Mutations in a minibinder against a sigma factor-like DNA-binding protein

The target was a sigma factor-like helix-turn-helix DNA-binding protein from Actinomycetes, possibly a single domain of it. Its site was mostly helical, with hydrophobic side chains bordered by charged and polar ones.

Target sequence: EPSISTAPDRVAAVLGALPDNYRRILELRFLQTKSIKESAAELGVSVANAKVLQHRALRLAAQINEKGEP

Starting binder, 92 residues: PEEETEEERERRRRRRRAIIIIIIHLIILRIRKIFKYASPEAIEISARQMIAAAIDALEDEDEDEEDEEEDAEILRRDIEFYVKELLERAAA

This is the structural model for those sequences.
Amino acid sequence: EPSISTAPDRVAAVLGALPDNYRRILELRFLQTKSIKESAAELGVSVANAKVLQHRALRLAAQINEKGEP
Amino acid sequence: PEEETEEERERRRRRRRAIIIIIIHLIILRIRKIFKYASPEAIEISARQMIAAAIDALEDEDEDEEDEEEDAEILRRDIEFYVKELLERAAA
Repeated sequence: EPSISTAPDRVAAVLGALPDNYRRILELRFLQTKSIKESAAELGVSVANAKVLQHRALRLAAQINEKGEP
Repeated sequence: PEEETEEERERRRRRRRAIIIIIIHLIILRIRKIFKYASPEAIEISARQMIAAAIDALEDEDEDEEDEEEDAEILRRDIEFYVKELLERAAA
């Protein structure tokens, strides 16, 4: 299982490829470790909408990351 | 017959695993950033908090309970292993 140590650099590039709102929710939640409630407040959306945005952002990030793999 | 139903299920699980990989890598990026100035105890506390946040983010009414439990175990194992190795190396 070789490359957990190099994969974080790749995910930083993946974040850079995301639409701004998708990148922003992932940064707030996982890099700034804000709660979903705090993140929703910063984005000016409801908590329910922030959860949807988070899921969509994660899915797109995963798709971009897989495209780089094969 | 309906072998495609099982294949469709497997594609959905594969996509979910790809999301988990993204989350693990995001958490590792965060841990690397705080490692420079946080105590070992603070890093362990932060890792547990980030794992809990990740499990919350992965909750999906459409996923069966067994898959959600497996996902949570993957997150805990990978992150806890990374933190353990990081802290052991720093203590040497």

In the starting design, binder helix 1 lay against target residues including Pro8, Val11, Phe30, Leu31 and Leu58, while helix 2 reached target Arg29 and Thr33. Every structure and binding effect here is a prediction model's estimate, presumably sensible but never measured. Each variant was made from the running best, initially the starting design, and compared with it.

I19V/H25L left predicted affinity about the same. On binder helix 1, the smaller valine kept Ile19's contacts with target Leu58 and Arg59, and leucine lay against target Ala7 and Val11 as His25 had. Neither contact seemed to need the original side chain.

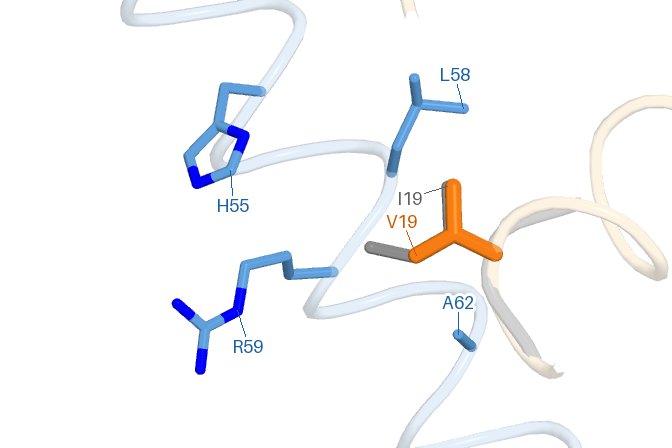
I19V beside target His55, Leu58, Arg59 and Ala62, with the old side chain gray, the new one orange and target residues blue. Throughout, dashed lines are the polar contacts of just the one model drawn; the description keeps to bonds found in a majority of the models.

R15E/I23V came out level in the prediction. Binder Arg15 had sat near the like charge of target Arg59, and glutamate made a salt bridge there instead. Val23 kept Ile23's contact with target Phe30 but no longer reached Leu58, and helix 2 gained packing on target Phe30 and Thr33. Gains and losses may have cancelled.

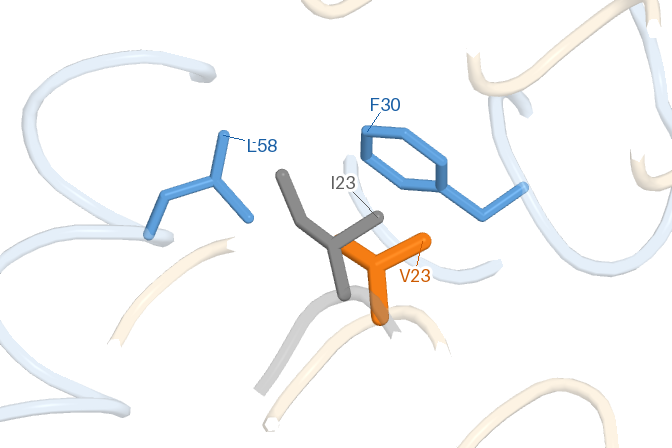
I23V with target Phe30 and Leu58.

With R14E/H25L, predicted affinity was essentially unchanged. Binder position 14, on helix 1, only grazed target Glu66 with either charge, which may be why the reversal mattered little. Leu25 again took over histidine's packing against target Ala7 and Val11.

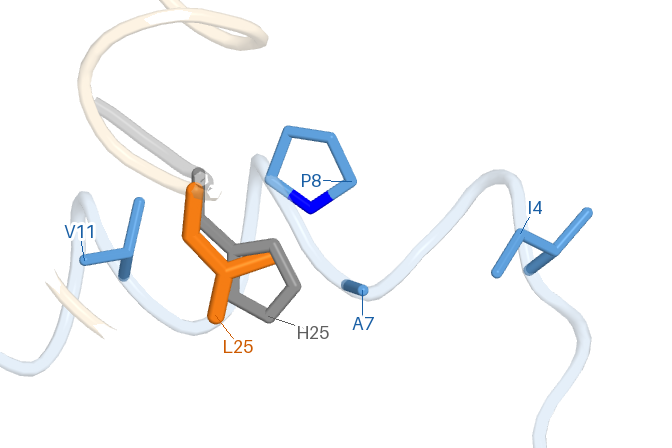
H25L with target Ile4, Ala7, Pro8 and Val11.

I21L/I22N came out far behind in the prediction. Binder Ile22 had rested against target Ala61, Ala62 and Asn65; asparagine instead hydrogen-bonded to Asn65 and the Ala61 backbone. Position 21 lost a faint contact with target Asn65. A buried amide must give up its bonds to water, so the new hydrogen bonds probably failed to repay the lost hydrophobic packing, although neither mutation was tested alone.

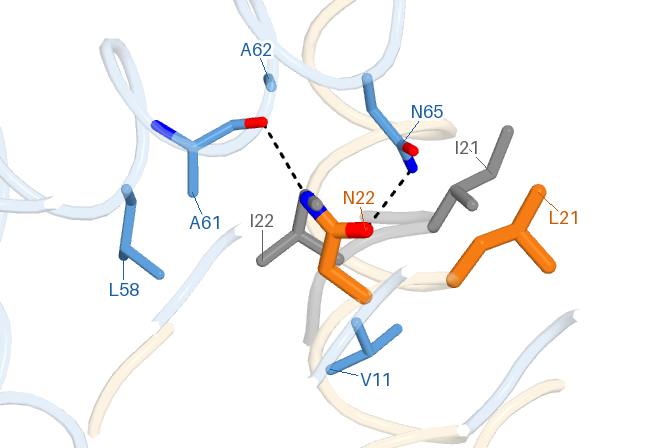
I22N and I21L with target Val11, Leu58, Ala61, Ala62 and Asn65.

Predicted affinity fell with R32E/K36P. Binder Arg32 had leaned on target Pro8, which glutamate hardly reached, and position 36 had no stable target contact before or after. The binder shifted, separating its Val11-facing Leu29 from that target residue and loosening its Arg30 from target Leu31. Proline may have distorted helix 1, but the shorter, acidic residue at 32 could also have contributed.

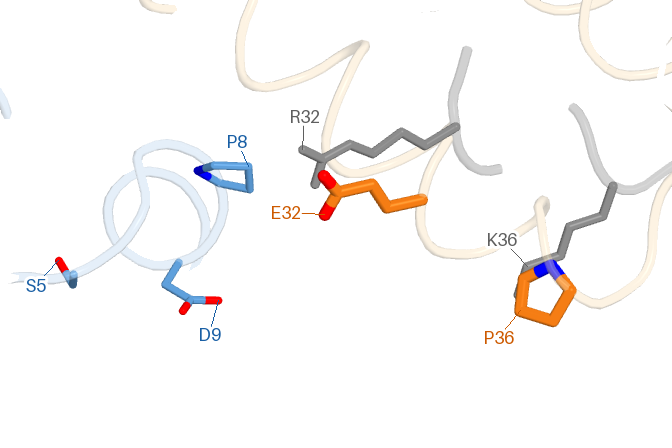
R32E and K36P with target Ser5, Pro8 and Asp9.

I22L/F81S made no clear difference to predicted affinity. Leucine at binder position 22 kept target Ala61 and traded Ala62 and Asn65 for Val11. Position 81, on helix 3, made no lasting target contact as either residue. Set beside the asparagine variant, this suggested that position 22 could change shape if it stayed hydrophobic.

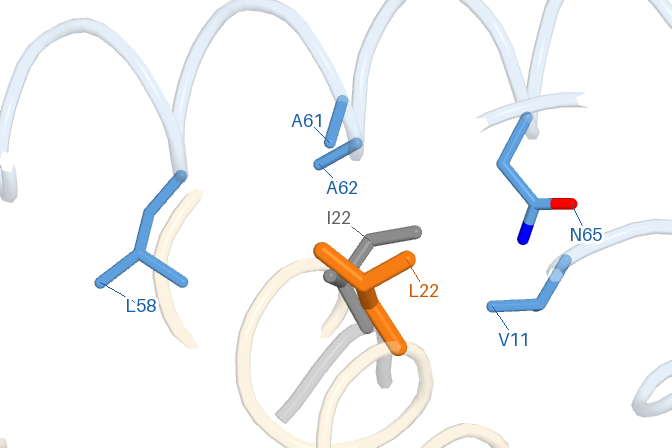
I22L among target Val11, Leu58, Ala61, Ala62 and Asn65.

For R30M/E69R, predicted affinity fell sharply. Binder Arg30 had both packed against target Leu31 and hydrogen-bonded to its backbone. Methionine, whose side chain has no donor, kept only the packing. Losing that bond was a plausible cause, though the charge reversal at position 69 on helix 3 could have acted without a stable target contact.

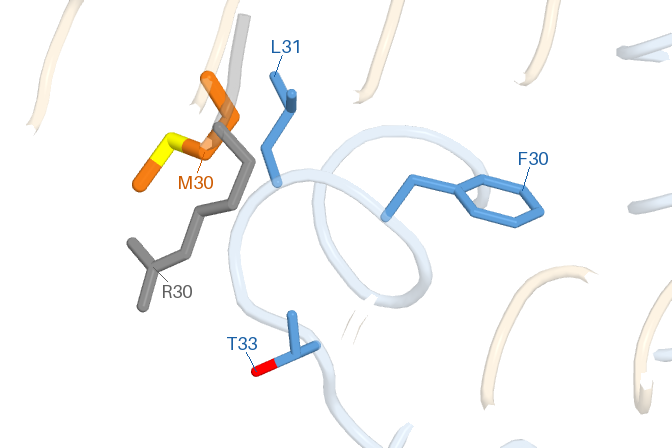
R30M with target Phe30, Leu31 and Thr33.

H25F/R32W finished about even with the starting design in the prediction. Binder Phe25 retained the contacts with target Ala7 and Val11, and Trp32 covered target Pro8 as arginine had. A ring can supply nonpolar surface much as arginine's long stem does, which may explain the tolerance at 32.

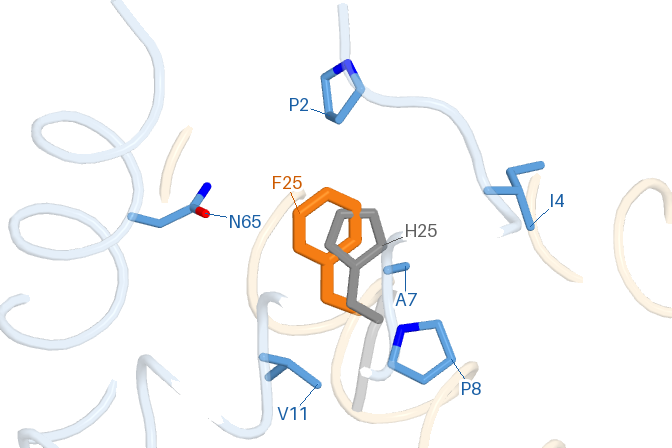
H25F with target Pro2, Ile4, Ala7, Pro8, Val11 and Asn65.

R15Q/L29V came out ahead in the prediction and became the running best. Neutral Gln15 only brushed target Arg59, removing the pairing of like charges. Val29 kept leucine's contacts with target Pro8, Val11 and Leu31 and added Ala7. Along helix 1, binder Ile22 gained target Val14, binder Leu26 gained target Leu31, and binder His25 moved from target Val11 to Arg10. The smaller valine may have let the helix settle differently, but its effect could not be separated from the relief of repulsion.

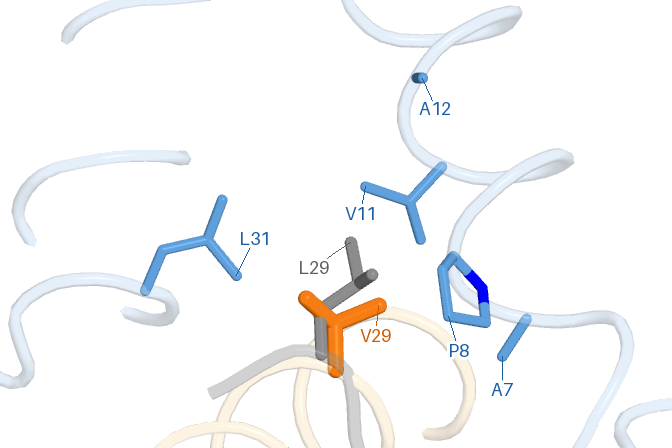
L29V with target Ala7, Pro8, Val11, Ala12 and Leu31.

E85D/L86F came out behind the new running best in the prediction. In that design, Glu85 and Leu86 on binder helix 3 both touched Ile4 in the target's N-terminal loop, and neither replacement held the contact. Aspartate may have been too short, and phenylalanine a poor match in shape.

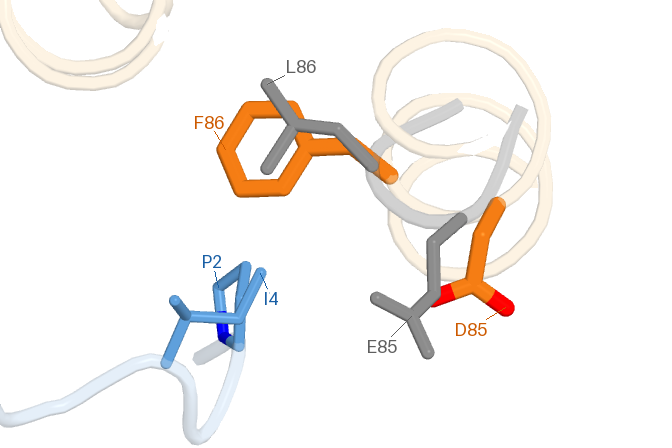
L86F and E85D with target Pro2 and Ile4.

With I23W/Y82V, predicted affinity fell steeply. Binder Ile23 had packed against target Phe30 and Leu58, while Tyr82 on helix 3 had touched target Pro2 and Ile4 and hydrogen-bonded to the Pro2 backbone. The variant could not be placed reliably on the target, so its contacts were unknown. Crowding by tryptophan was a reasonable guess, with the loss of tyrosine possibly adding to it.

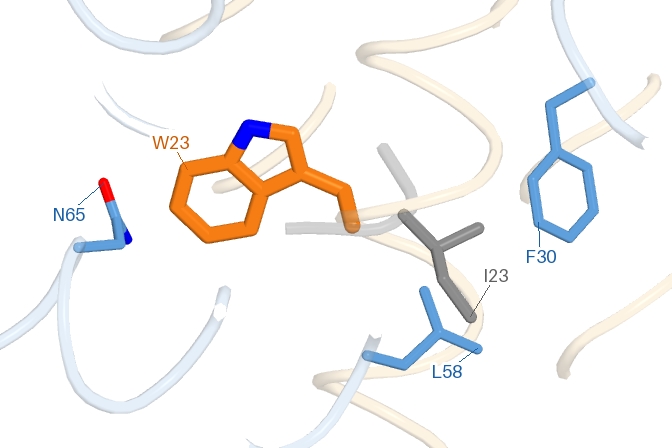
I23W with target Phe30, Leu58 and Asn65.

A18I/L86V ended far behind in the prediction. On binder helix 1, Ile18 added target Ala62 to alanine's contact with Glu66, while the shorter Val86 lost target Ile4. Binder Ile22, His25 and Ile28 also lost target Val14, Arg10 and Ala7, respectively. Both variants that replaced Leu86 had fared worse, hinting that its fit mattered, although bulk at 18 might also have displaced helix 1.

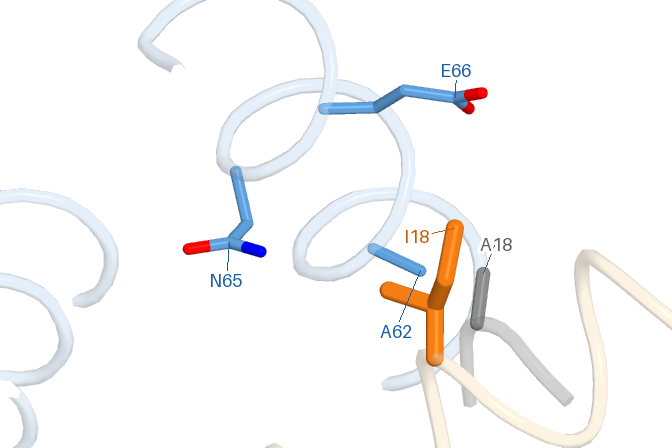
A18I with target Ala62, Asn65 and Glu66.

Predicted affinity held steady with A53M/E85D. On binder helix 2, Ala53 had scarcely reached target Arg29, whereas methionine lay against both Arg29 and Thr33. Asp85 again lost target Ile4. Unless methionine masked a cost, that loss was tolerable, pointing to L86F as the likelier problem in E85D/L86F.

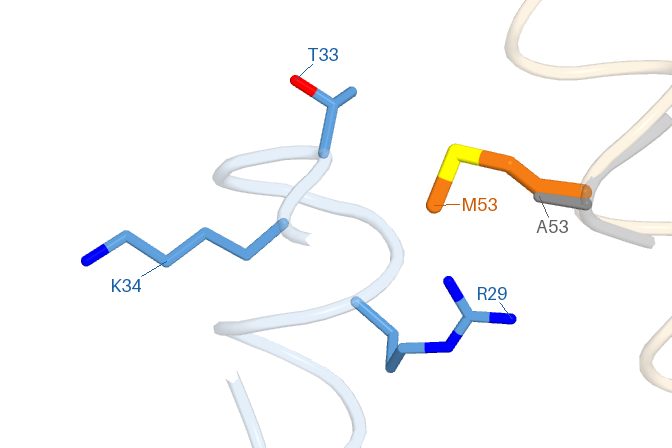
A53M with target Arg29, Thr33 and Lys34.

I21Q/Y82F lowered predicted affinity. Binder Ile21 had touched target Pro2, and the polar glutamine did not. Phe82, lacking tyrosine's hydroxyl, lost the hydrogen bond to the target Pro2 backbone along with the packing on Pro2 and Ile4. Either mutation could have weakened the modelled hold on the target's N-terminal loop.

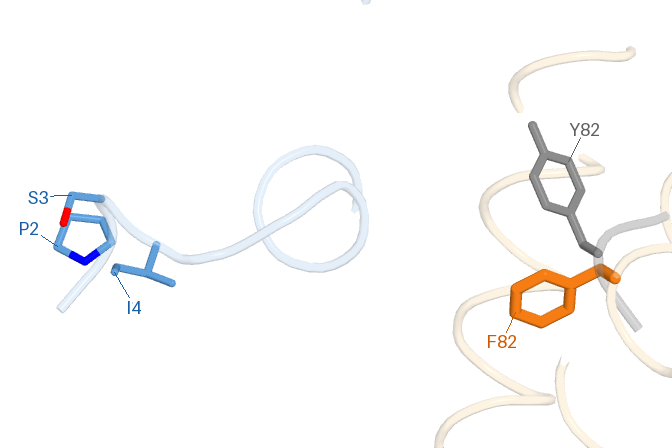
Y82F with target Pro2, Ser3 and Ile4.

Predicted affinity rose with M50Y/Y82I, which became the running best. On binder helix 2, Tyr50 rested on target Thr33 as methionine had. Ile82 gave up tyrosine's contacts with target Pro2, including the hydrogen bond, but stayed against Ile4, so that bond was apparently dispensable here. A broader surface over Thr33 or a better aliphatic fit at Ile4 might have helped; the contacts alone did not explain the gain.

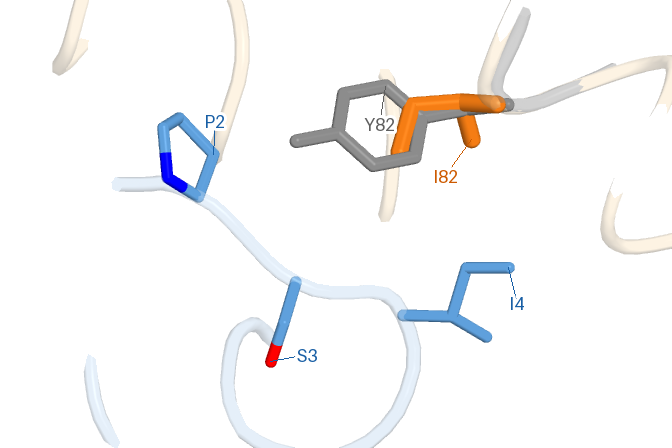
Y82I with target Pro2, Ser3 and Ile4.

R32K/A54S came out far behind that design in the prediction. Binder Lys32 kept arginine's packing and backbone hydrogen bond with target Ile4 but lost Pro8. Ser54 on helix 2, like alanine, only skimmed target Phe30. Binder Ile21 and Val29 also lost target Pro2 and Ala7, respectively. A need to cover Pro8 would fit the glutamate, tryptophan and lysine variants at 32, though serine's polarity and weaker helix preference could also have hurt.

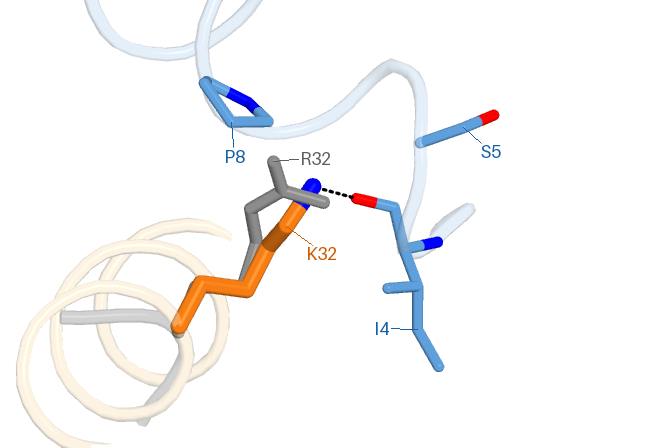
R32K with target Ile4, Ser5 and Pro8.

H25W/R89D brought a large fall in predicted affinity. Binder Trp25 kept histidine's contacts with target Pro2 and Arg10, lost Ala7 and reached Val11 and Asn65. Meanwhile binder Ala18, Ile22 and Leu26 lost target Glu66, Val14 and Val11, respectively, suggesting that the large ring disturbed the seating of helix 1. On helix 3, Asp89 lost arginine's glancing contact with target Ile4 and may have shared the blame.

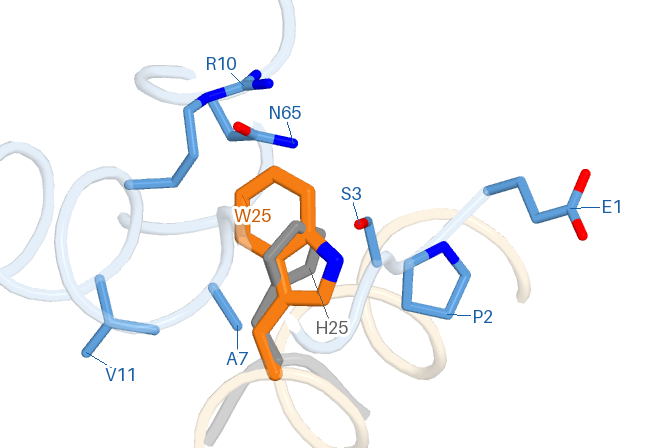
H25W with target Pro2, Ala7, Arg10, Val11 and Asn65.

I19V/H25M was about level with the running best in the prediction. Binder Val19 again preserved the contacts with target Leu58 and Arg59, and flexible Met25 matched histidine's with target Pro2, Ala7 and Arg10. Nearby packing was rearranged, with binder Ile28 gaining target Ile4 and binder Ile22 losing target Val14, to no evident net effect.

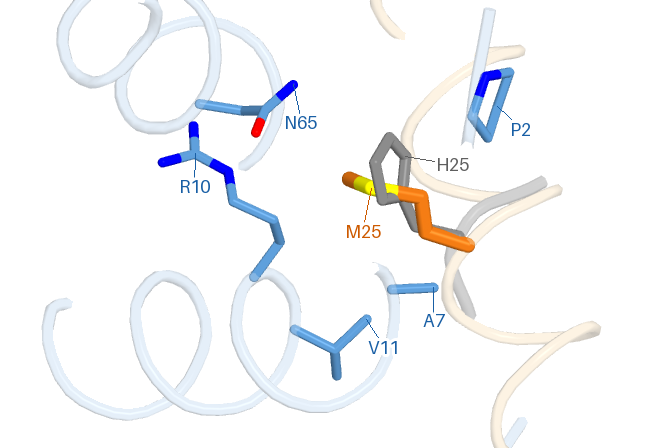
H25M with target Pro2, Ala7, Arg10, Val11 and Asn65.

The best design overall carried R15Q/L29V/M50Y/Y82I and came out far ahead of the starting design in the prediction.

Final sequence: PEEETEEERERRRRQRRAIIIIIIHLIIVRIRKIFKYASPEAIEISARQYIAAAIDALEDEDEDEEDEEEDAEILRRDIEFIVKELLERAAA

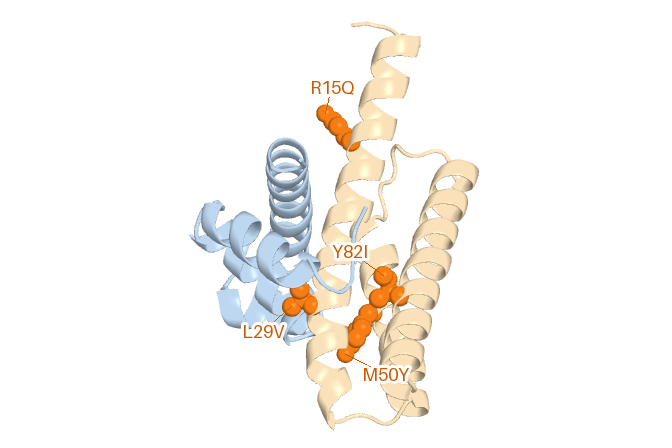
The final complex, with the target pale blue, the binder pale orange and side chains that differ from the start as orange spheres.

Taken together, the predictions favored a closely fitted, largely aliphatic face on binder helix 1. Ile19, Ile22 and Ile23 covered the target surface around Phe30, Leu58 and Ala61, while Leu26 and a compact Val29 met target Val11 and Leu31. Arginine was favored at binder position 30, bonding to the target Leu31 backbone, and position 32 seemed to need a side chain able to cover target Pro8. Neutral glutamine at 15 accompanied a gain, and position 25 accepted histidine, leucine, phenylalanine or methionine. On helix 2, the favored design set Tyr50 against target Thr33 and paired Asp56 with target Arg29. On helix 3, aliphatic Ile82 and Leu86 held target Ile4.

Because mutations came in pairs, the warnings for single positions remain inferences. The predictions disfavored binders with a polar residue at 22, tryptophan at 23 or 25, no hydrogen-bond donor at 30, glutamate or lysine at 32, proline in helix 1, or a replacement for Leu86. They gave no clear reward to variants that added a salt bridge or hydrogen bonds while giving up existing hydrophobic packing.